# Refining a helical minibinder against an outer membrane barrel

The starting design was a 66-residue minibinder whose three helices lay against the strands of its target, an outer membrane protein beta-barrel domain-containing protein from Alcanivoracaceae. All structures and differences in binding described here were computed, not measured.

Target sequence: MKKTWLLAVGLALPMIANASGFAGLDYVSSKVEPDRGGSAKPSALQFKLGTWINRTETLGGEVRIGLGLDDDSLGNGTKVEIDRQYGAYFRGQFPNSMPIRPYGLIGVTRVETTHDYRAGGSSSKNYSDLSLGLGADFPVSPKVFLSVEYLRAVDSSGDEVNNLAFGVNGRF

Starting design: DEDDEPEEDVLEMLRELLNIKDNDDDNDKGDEIFDRFMSGFARFFAHYFPPFGGLLAAVLAAAAAA

Backbone model:
């Protein structure tokens, strides 16, 4: 909110347009499992911006920003909603000559949530952790590919956030 | 040090982060891991896309302030 994120994104777009890159939009179902038990599956809309550093597109990186959509309840009646989630990831991927391209991610994710308690009141809970993910890209045209992905965004002290994402991506 | 392979620097950074996560308690090194990763991430892409390095430094500063 207080930094120059908008300026930073504006500067990155021209650089990515000159390199081998992609932009994507995901529907994300986040499974949030707090350490006390229960689970909730709030949803989010996630924007991705990525680049590859080589011509076979096997190594690269990406940044992501997600905004919450639907909340969901834990078993005890507490509602969990995603406010924002964001992160950065190195991406390793099968070569662009393949018809289906599995990939892996290693990076970091920060998830900012609000918990609304049944007795009243709410609190913010923020999670940050090293993240690992696996997915596959399904090219449907020279410039468009679909993606499916599973990311363990947070695994810390019994708290887990695992994201299942379905995306549409454009190459540029 | 500008001669070093940036991929090797990333691998060493990742090794250090895994050690931090494993080293003591699992619960509360997340912010440190996030900050260290973002710094290494920005440095990696500064080698390949120098104007992009400035962008990532700004993102890192914003993430660290949150």
């Amino acid at each position: 909110m207080k930094k120059t994120w908008l300026l930073a994104v504006g500067l990155a777009l021209p650089m990515i347009a000159n390199a081998s890159g992609f932009a994507g939009l995901d529907y994300v179902s986040s499974k949030v499992e707090p350490d006390r038990g229960g689970s909730a599956k709030p949803s989010a809309l996630q924007f991705k911006l990525g680049t590859w550093i080589n011509r076979t597109e096997t190594l690269g990186g990406e940044v992501r920003i997600g905004l919450g959509l639907d909340d969901d309840s834990l078993g005890n009646g507490t509602k969990v909603e995603i406010d924002r989630q964001y992160g950065a990831y190195f991406r390793g991927q099968f070569p662009n000559s393949m018809p289906i391209r599995p990939y892996g991610l290693i990076g970091v994710t920060r998830v900012e949530t609000t918990h609304d308690y049944r007795a009243g009141g709410s609190s913010s809970k923020n999670y940050s952790d090293l993240s690992l993910g696996l997915g596959a890209d399904f090219p449907v045209s020279p410039k468009v590919f679909l993606s499916v992905e599973y990311l363990r965004a947070v695994d810390s002290s019994g708290d887990e956030v695992n994201n299942l994402a379905f995306g549409v991506n454009g190459r540029f | 040090d500008e001669d070093d392979e940036p991929e090797e620097d990333v691998l060493e950074m990742l090794r250090e982060l895994l050690n931090i996560k494993d080293n003591d308690d699992d619960n509360d090194k997340g912010d440190e891991i996030f900050d260290r990763f973002m710094s290494g991430f920005a440095r990696f892409f500064a080698h390949y896309f120098p104007p992009f390095g400035g962008l990532l430094a700004a993102v890192l500063a914003a993430a660290a302030a949150a």

Binder helix 2 laid F34, F37, F41 and F45 across a largely nonpolar surface that included target A88, F90 and V108, with helices 1 and 3 alongside. Binder K21 and D31 formed salt bridges with target D129 and R110, respectively. This was the first working design. Below, residues belong to the binder unless marked as the target's.

## Trial 1: I20D, F41M and L56A

I20 had no steady contact, F41 covered target G61, V63 and A88 to F90, and L56 grazed target V63. In the variant, predicted recognition of the target was far poorer, and the changes were dropped. No reliable pose emerged. Losing the central ring may have hurt, but that change was not tested alone.

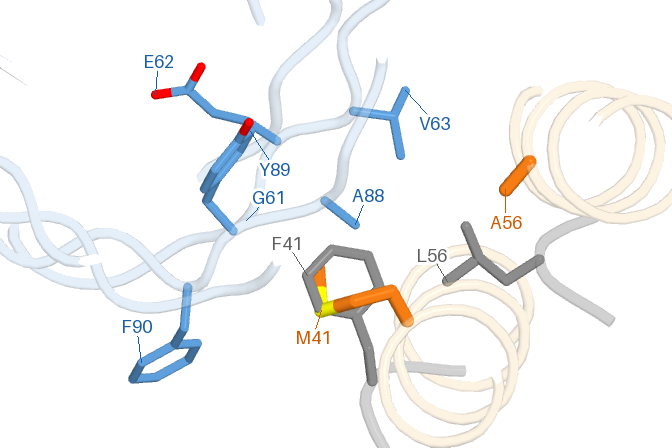
F41M and L56A near target V63, A88 and F90, with old side chains gray, new ones orange and target residues blue. The close-ups each come from a single predicted structure, whose polar contacts are dashed; the description keeps to bonds found in a majority of the models.

## Trial 2: F44I and A63M

F44 rested on target I53 and F90, while A63 brushed target W5 and Y86. The modelled interaction kept about the same strength, and the working design stood. I44 only grazed its partners and M63 found none, but new helix 1 contacts with target I53, N54 and F90 may have compensated.

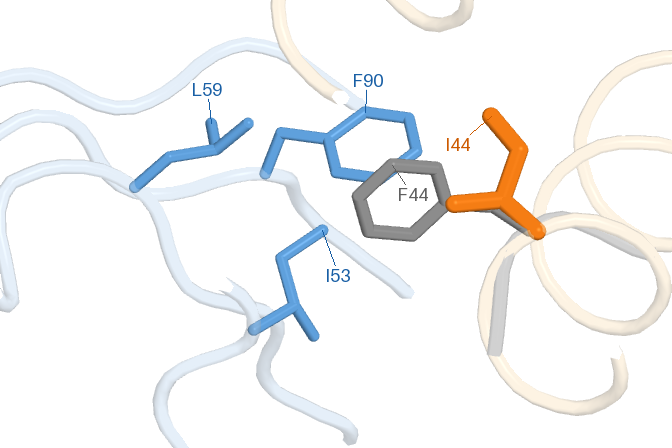
F44I beside target I53, L59 and F90.

## Trial 3: K21R and F37Y

K21 paired with target D129 and hydrogen-bonded to the backbone of target D155. F37 covered target A88, F90 and I106 to V108. Incorporating both changes was predicted to reduce affinity sharply, and neither was kept. Without a dependable pose, the cause was unclear, though tyrosine's hydroxyl may have suited that nonpolar patch poorly.

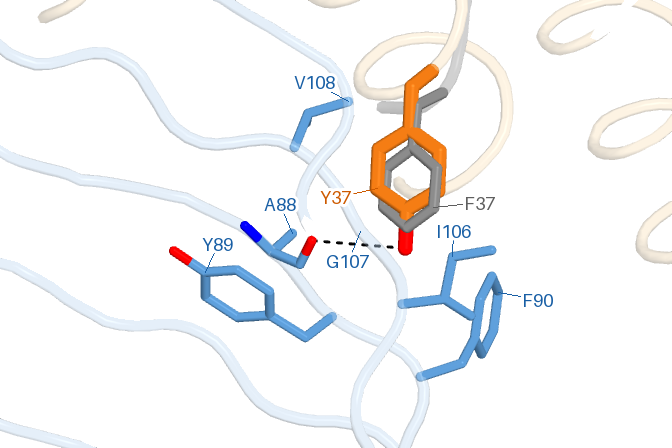
F37Y among target A88, F90, I106 and V108.

## Trial 4: D3E, F41W and L56A

D3 had no steady partner, F41 lay over target G61, V63 and A88 to F90, and L56 skimmed target V63. The variant was predicted to associate more readily and became the working design. W41 packed against much the same patch, reached target E62 and hydrogen-bonded to the backbone of target Y89, using an indole NH that phenylalanine lacks. A56 settled onto target V63, while E3 made no steady contact. A broader ring and a smaller neighbor may have fitted together better, although no single change could be credited.

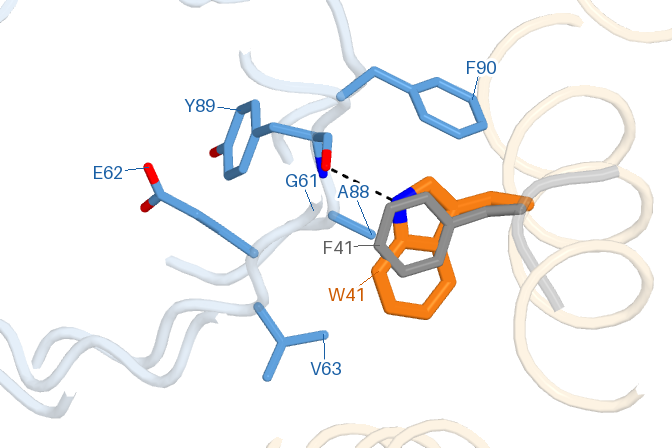
F41W over target E62, V63, Y89 and F90.

## Trial 5: P6M

P6, early in helix 1, had no lasting contact. Within the binder, this change increased predicted affinity and was carried forward. M6 reached target I53, while M13 and L17 gained target F90 and L130, respectively. A flexible nonpolar side chain, perhaps helped by removing proline's backbone constraint, seemed to seat the helix better.

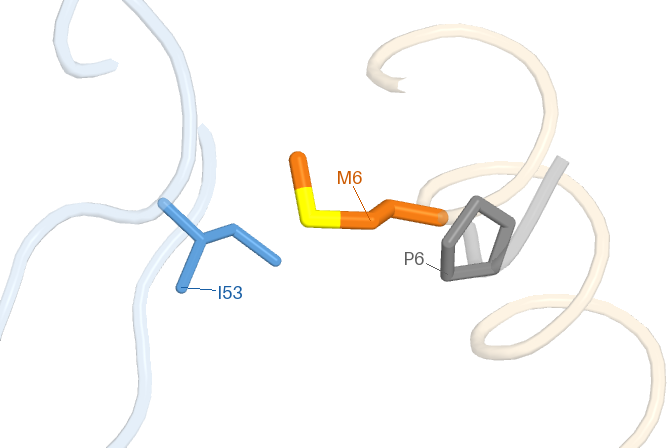
P6M beside target I53, with the old binder laid onto the new pose.

## Trial 6: G30S

G30, in helix 2, lightly touched target S128, D129 and S156. Given serine there, the variant was expected to fall far short of the working design in binding, so glycine stayed. The variant could not be placed confidently. This close approach may have left no room for even a small side chain.

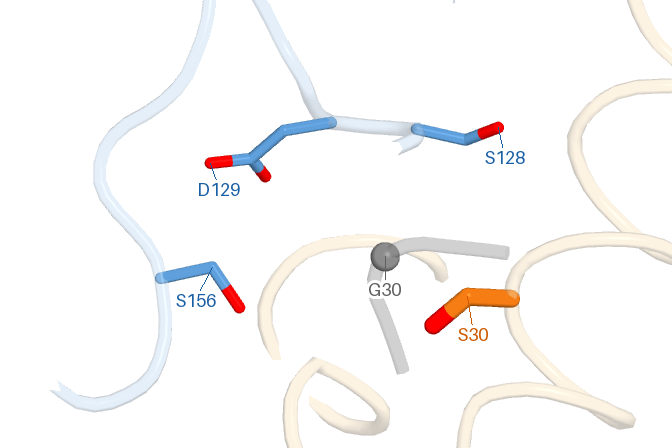
G30S near target S128, D129 and S156.

## Trial 7: N27S, W41T and L60V

Loop residue N27 hydrogen-bonded with target D155 to S157, W41 occupied the patch around target Y89, and L60 met target V63. Predicted recognition was far poorer, and the variant was discarded. No trustworthy pose remained. All three side chains had shrunk, with the lost indole a plausible but unproven cause.

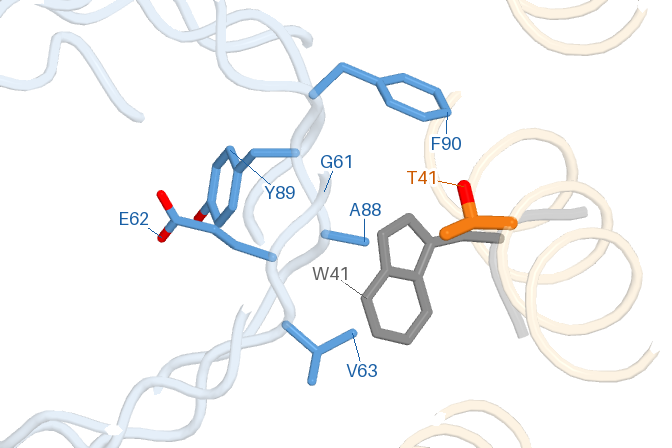
W41T over target E62, V63, Y89 and F90.

## Trial 8: I33M

I33, in helix 2, leaned on target L130. The computed interaction held roughly its former strength, and isoleucine was retained. M33 additionally reached target D129, but N27 lost hydrogen bonds to the target loop, possibly cancelling any benefit.

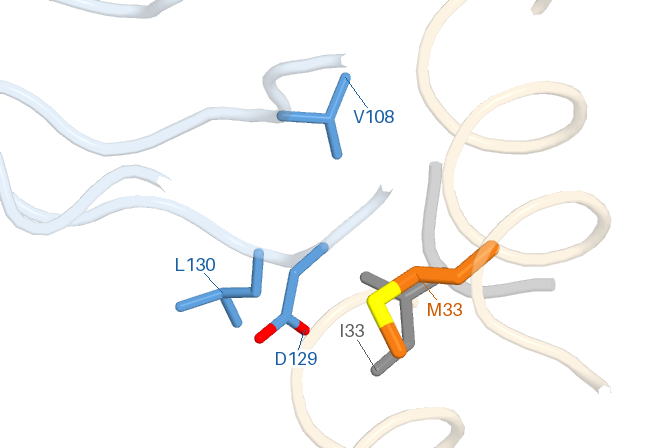
I33M near target V108, D129 and L130.

## Trial 9: M38I and A64I

M38 covered target G87 and A88, and A64 grazed target R84 and Y86. Incorporating the two isoleucines left predicted affinity essentially unaltered, and neither was adopted. I38 switched to target V108 and I64 engaged target Y86, while K21 and W41 lost some packing. Contacts had apparently been traded for others of similar worth.

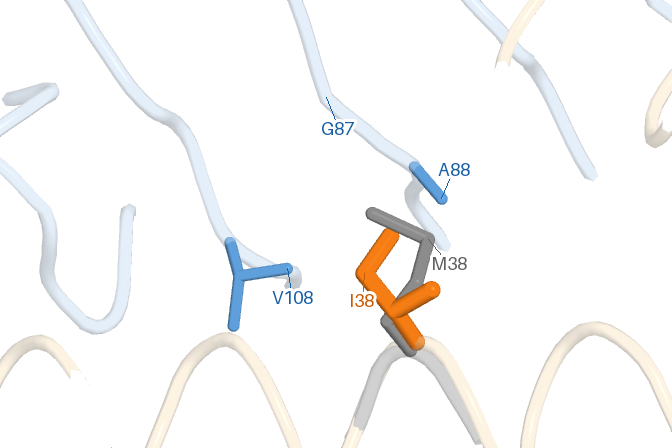
M38I near target G87, A88 and V108.

## Trial 10: K21F and A63V

K21 engaged target D129, L130 and the D155 backbone, while A63 sat against target I65 and Y86. The variant was predicted to associate less readily and was set aside. V63 kept its packing and added a backbone hydrogen bond to target R84. F21 retained only target L130, and N27 lost contacts too. The missing polar links probably mattered, since phenylalanine could neither pair with aspartate nor donate a side-chain hydrogen bond, but the changes were not separated.

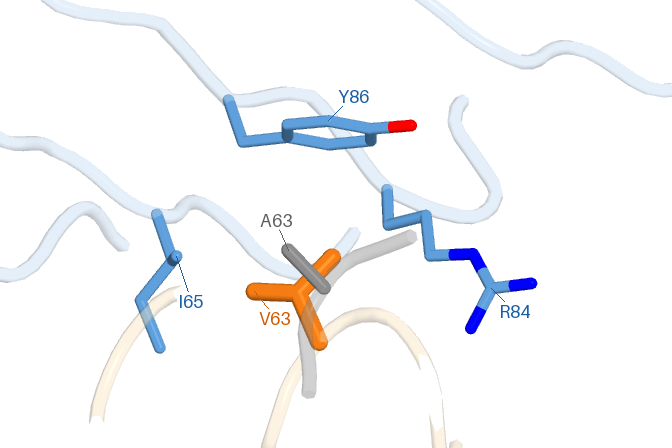
A63V beside target I65, R84 and Y86.

## Trial 11: F49T and F52N

F49, in the loop before helix 3, touched target A19 and I53, and F52 lay along target L49 to T51. Together, the changes greatly decreased the binder's predicted affinity and were rejected. Neither new residue held a steady contact, the pose shifted, and M13 and L17 lost packing. Small polar groups apparently could not replace this pair of rings.

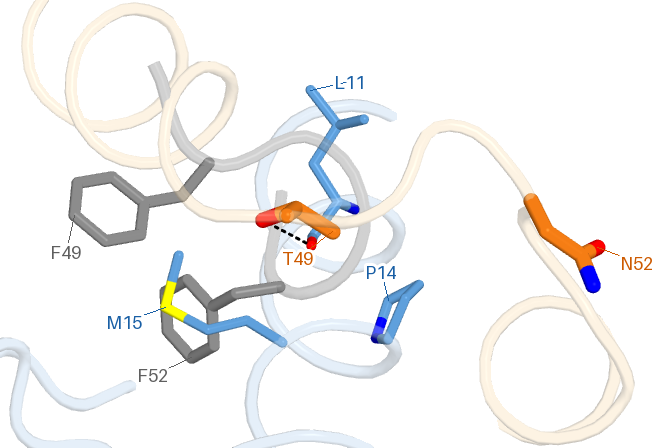
F52N and F49T with target L11, P14 and M15, the old binder laid onto the new pose.

## Trial 12: L18I and V59L

L18 scarcely reached target I106 and L130, while V59 contacted target V63 and I65. Given these changes, the variant was expected to surpass the working design in binding, and it took its place. I18 now pressed against target I106. Binder L59 kept only target I65, and W41 lost target V63. Better nonpolar fit was possible, but the contacts did not clearly explain the gain.

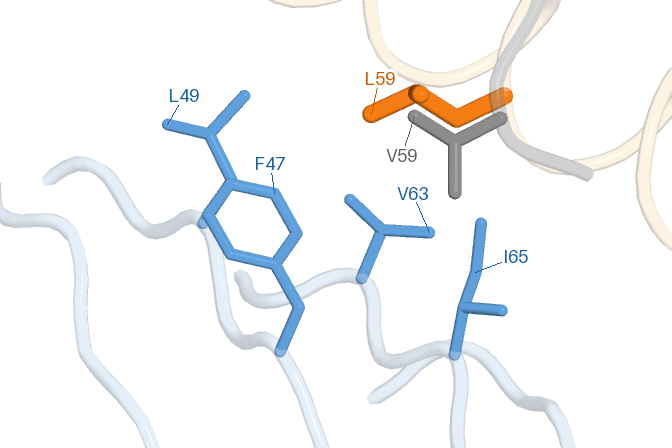
V59L among target F47, L49, V63 and I65.

## Trial 13: N27K

N27 held target D155 to S157 through side-chain and backbone hydrogen bonds. In the lysine variant, predicted recognition was poorer, so asparagine remained. K27 kept only a backbone hydrogen bond to target S157, suggesting that the short amide matched this loop better than a long, charged chain.

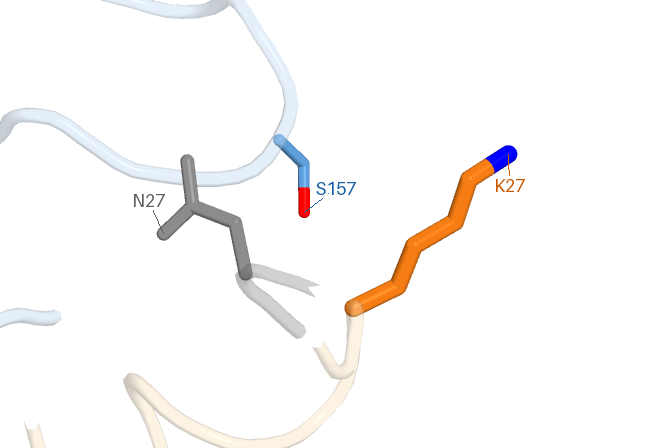
N27K beside target S157, with the old binder laid onto the new pose.

## Trial 14: L14I and A66N

L14 rested on target I106, and terminal A66 on target R84. The modelled interaction gained strength, and both changes entered the working design. I14 spanned target F90 and I106, L17 gained target G107, and the N66 backbone hydrogen-bonded to target R84, though N27 lost its bond to target D155. Either the wider helix 1 packing or the terminal bond could have been responsible.

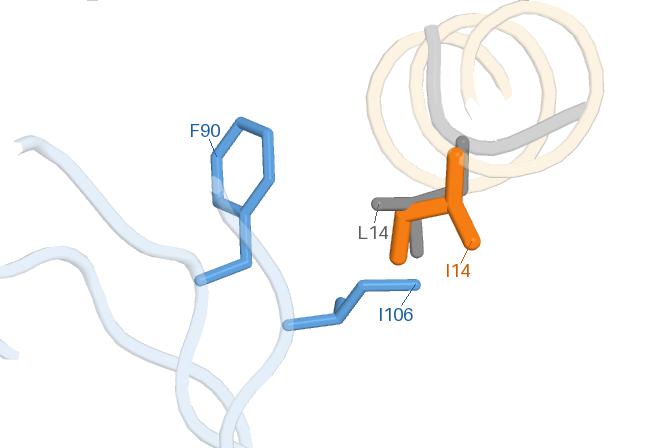
L14I beside target F90 and I106.

## Trial 15: E8R and V10A

E8 had no steady partner, whereas V10 touched target L59 and F90. Incorporating the pair made little difference to predicted affinity, and the working design was unchanged. R8 stayed free and A10 kept only target F90, suggesting some tolerance in this stretch of helix 1.

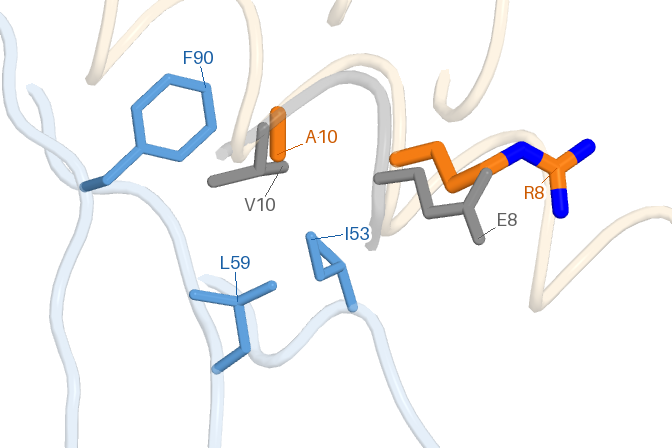
V10A and E8R with target I53, L59 and F90.

## Trial 16: E3D and A56L

E3 by now hydrogen-bonded to the backbone of target R55, and A56 sat on target V63. With both starting residues restored, the variant was predicted to associate far less readily and was not kept. The shorter D3 hardly reached target R55, while L56 still contacted target V63. Lost reach or added bulk may have been at fault. Because W41 was still present, the result suggested that at least one of its companion changes in trial 4 mattered.

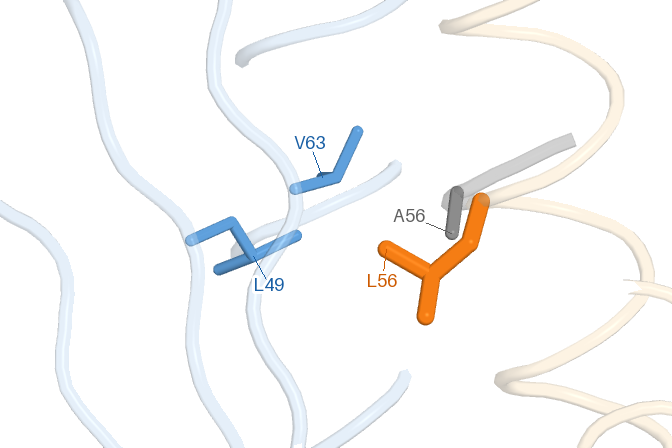
A56L near target L49 and V63.

## The final design and what the target wants

The best design came from trial 14. It carried D3E, P6M, L14I, L18I, F41W, L56A, V59L and A66N, and was predicted to bind far better than the start, with a confidently modelled interface.

Final design: DEEDEMEEDVLEMIRELINIKDNDDDNDKGDEIFDRFMSGWARFFAHYFPPFGGLAAALLAAAAAN

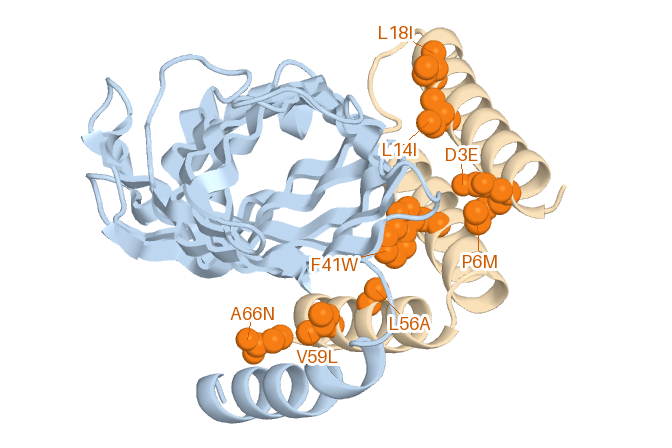
The final complex, with the target pale blue, the binder pale orange and side chains that differ from the start as orange spheres.

The predictions favored an aromatic core on the barrel's nonpolar wall: binder F34, F37, W41 and F45, extended by F49 and F52. On one flank, they favored nonpolar side chains in helix 1, with methionine at 6 reaching target I53 and isoleucines at 14 and 18 meeting target I106. On the other, the best design placed a small alanine at 56 and leucine at 59 against target V63 and I65. Polar anchors completed the interface, with binder E3, K21 and N27 at target R55, D129 and the S156 loop, respectively, and binder D31 and D35 at target R110.

The clearest changes to avoid, each tested alone, were serine in place of G30 and lysine in place of N27. On the less certain evidence of combined changes, the predictions also disfavored a nonaromatic residue at 41, tyrosine at 37, small polar residues at 49 and 52, replacing K21 even with arginine, and pairing aspartate at 3 with leucine at 56.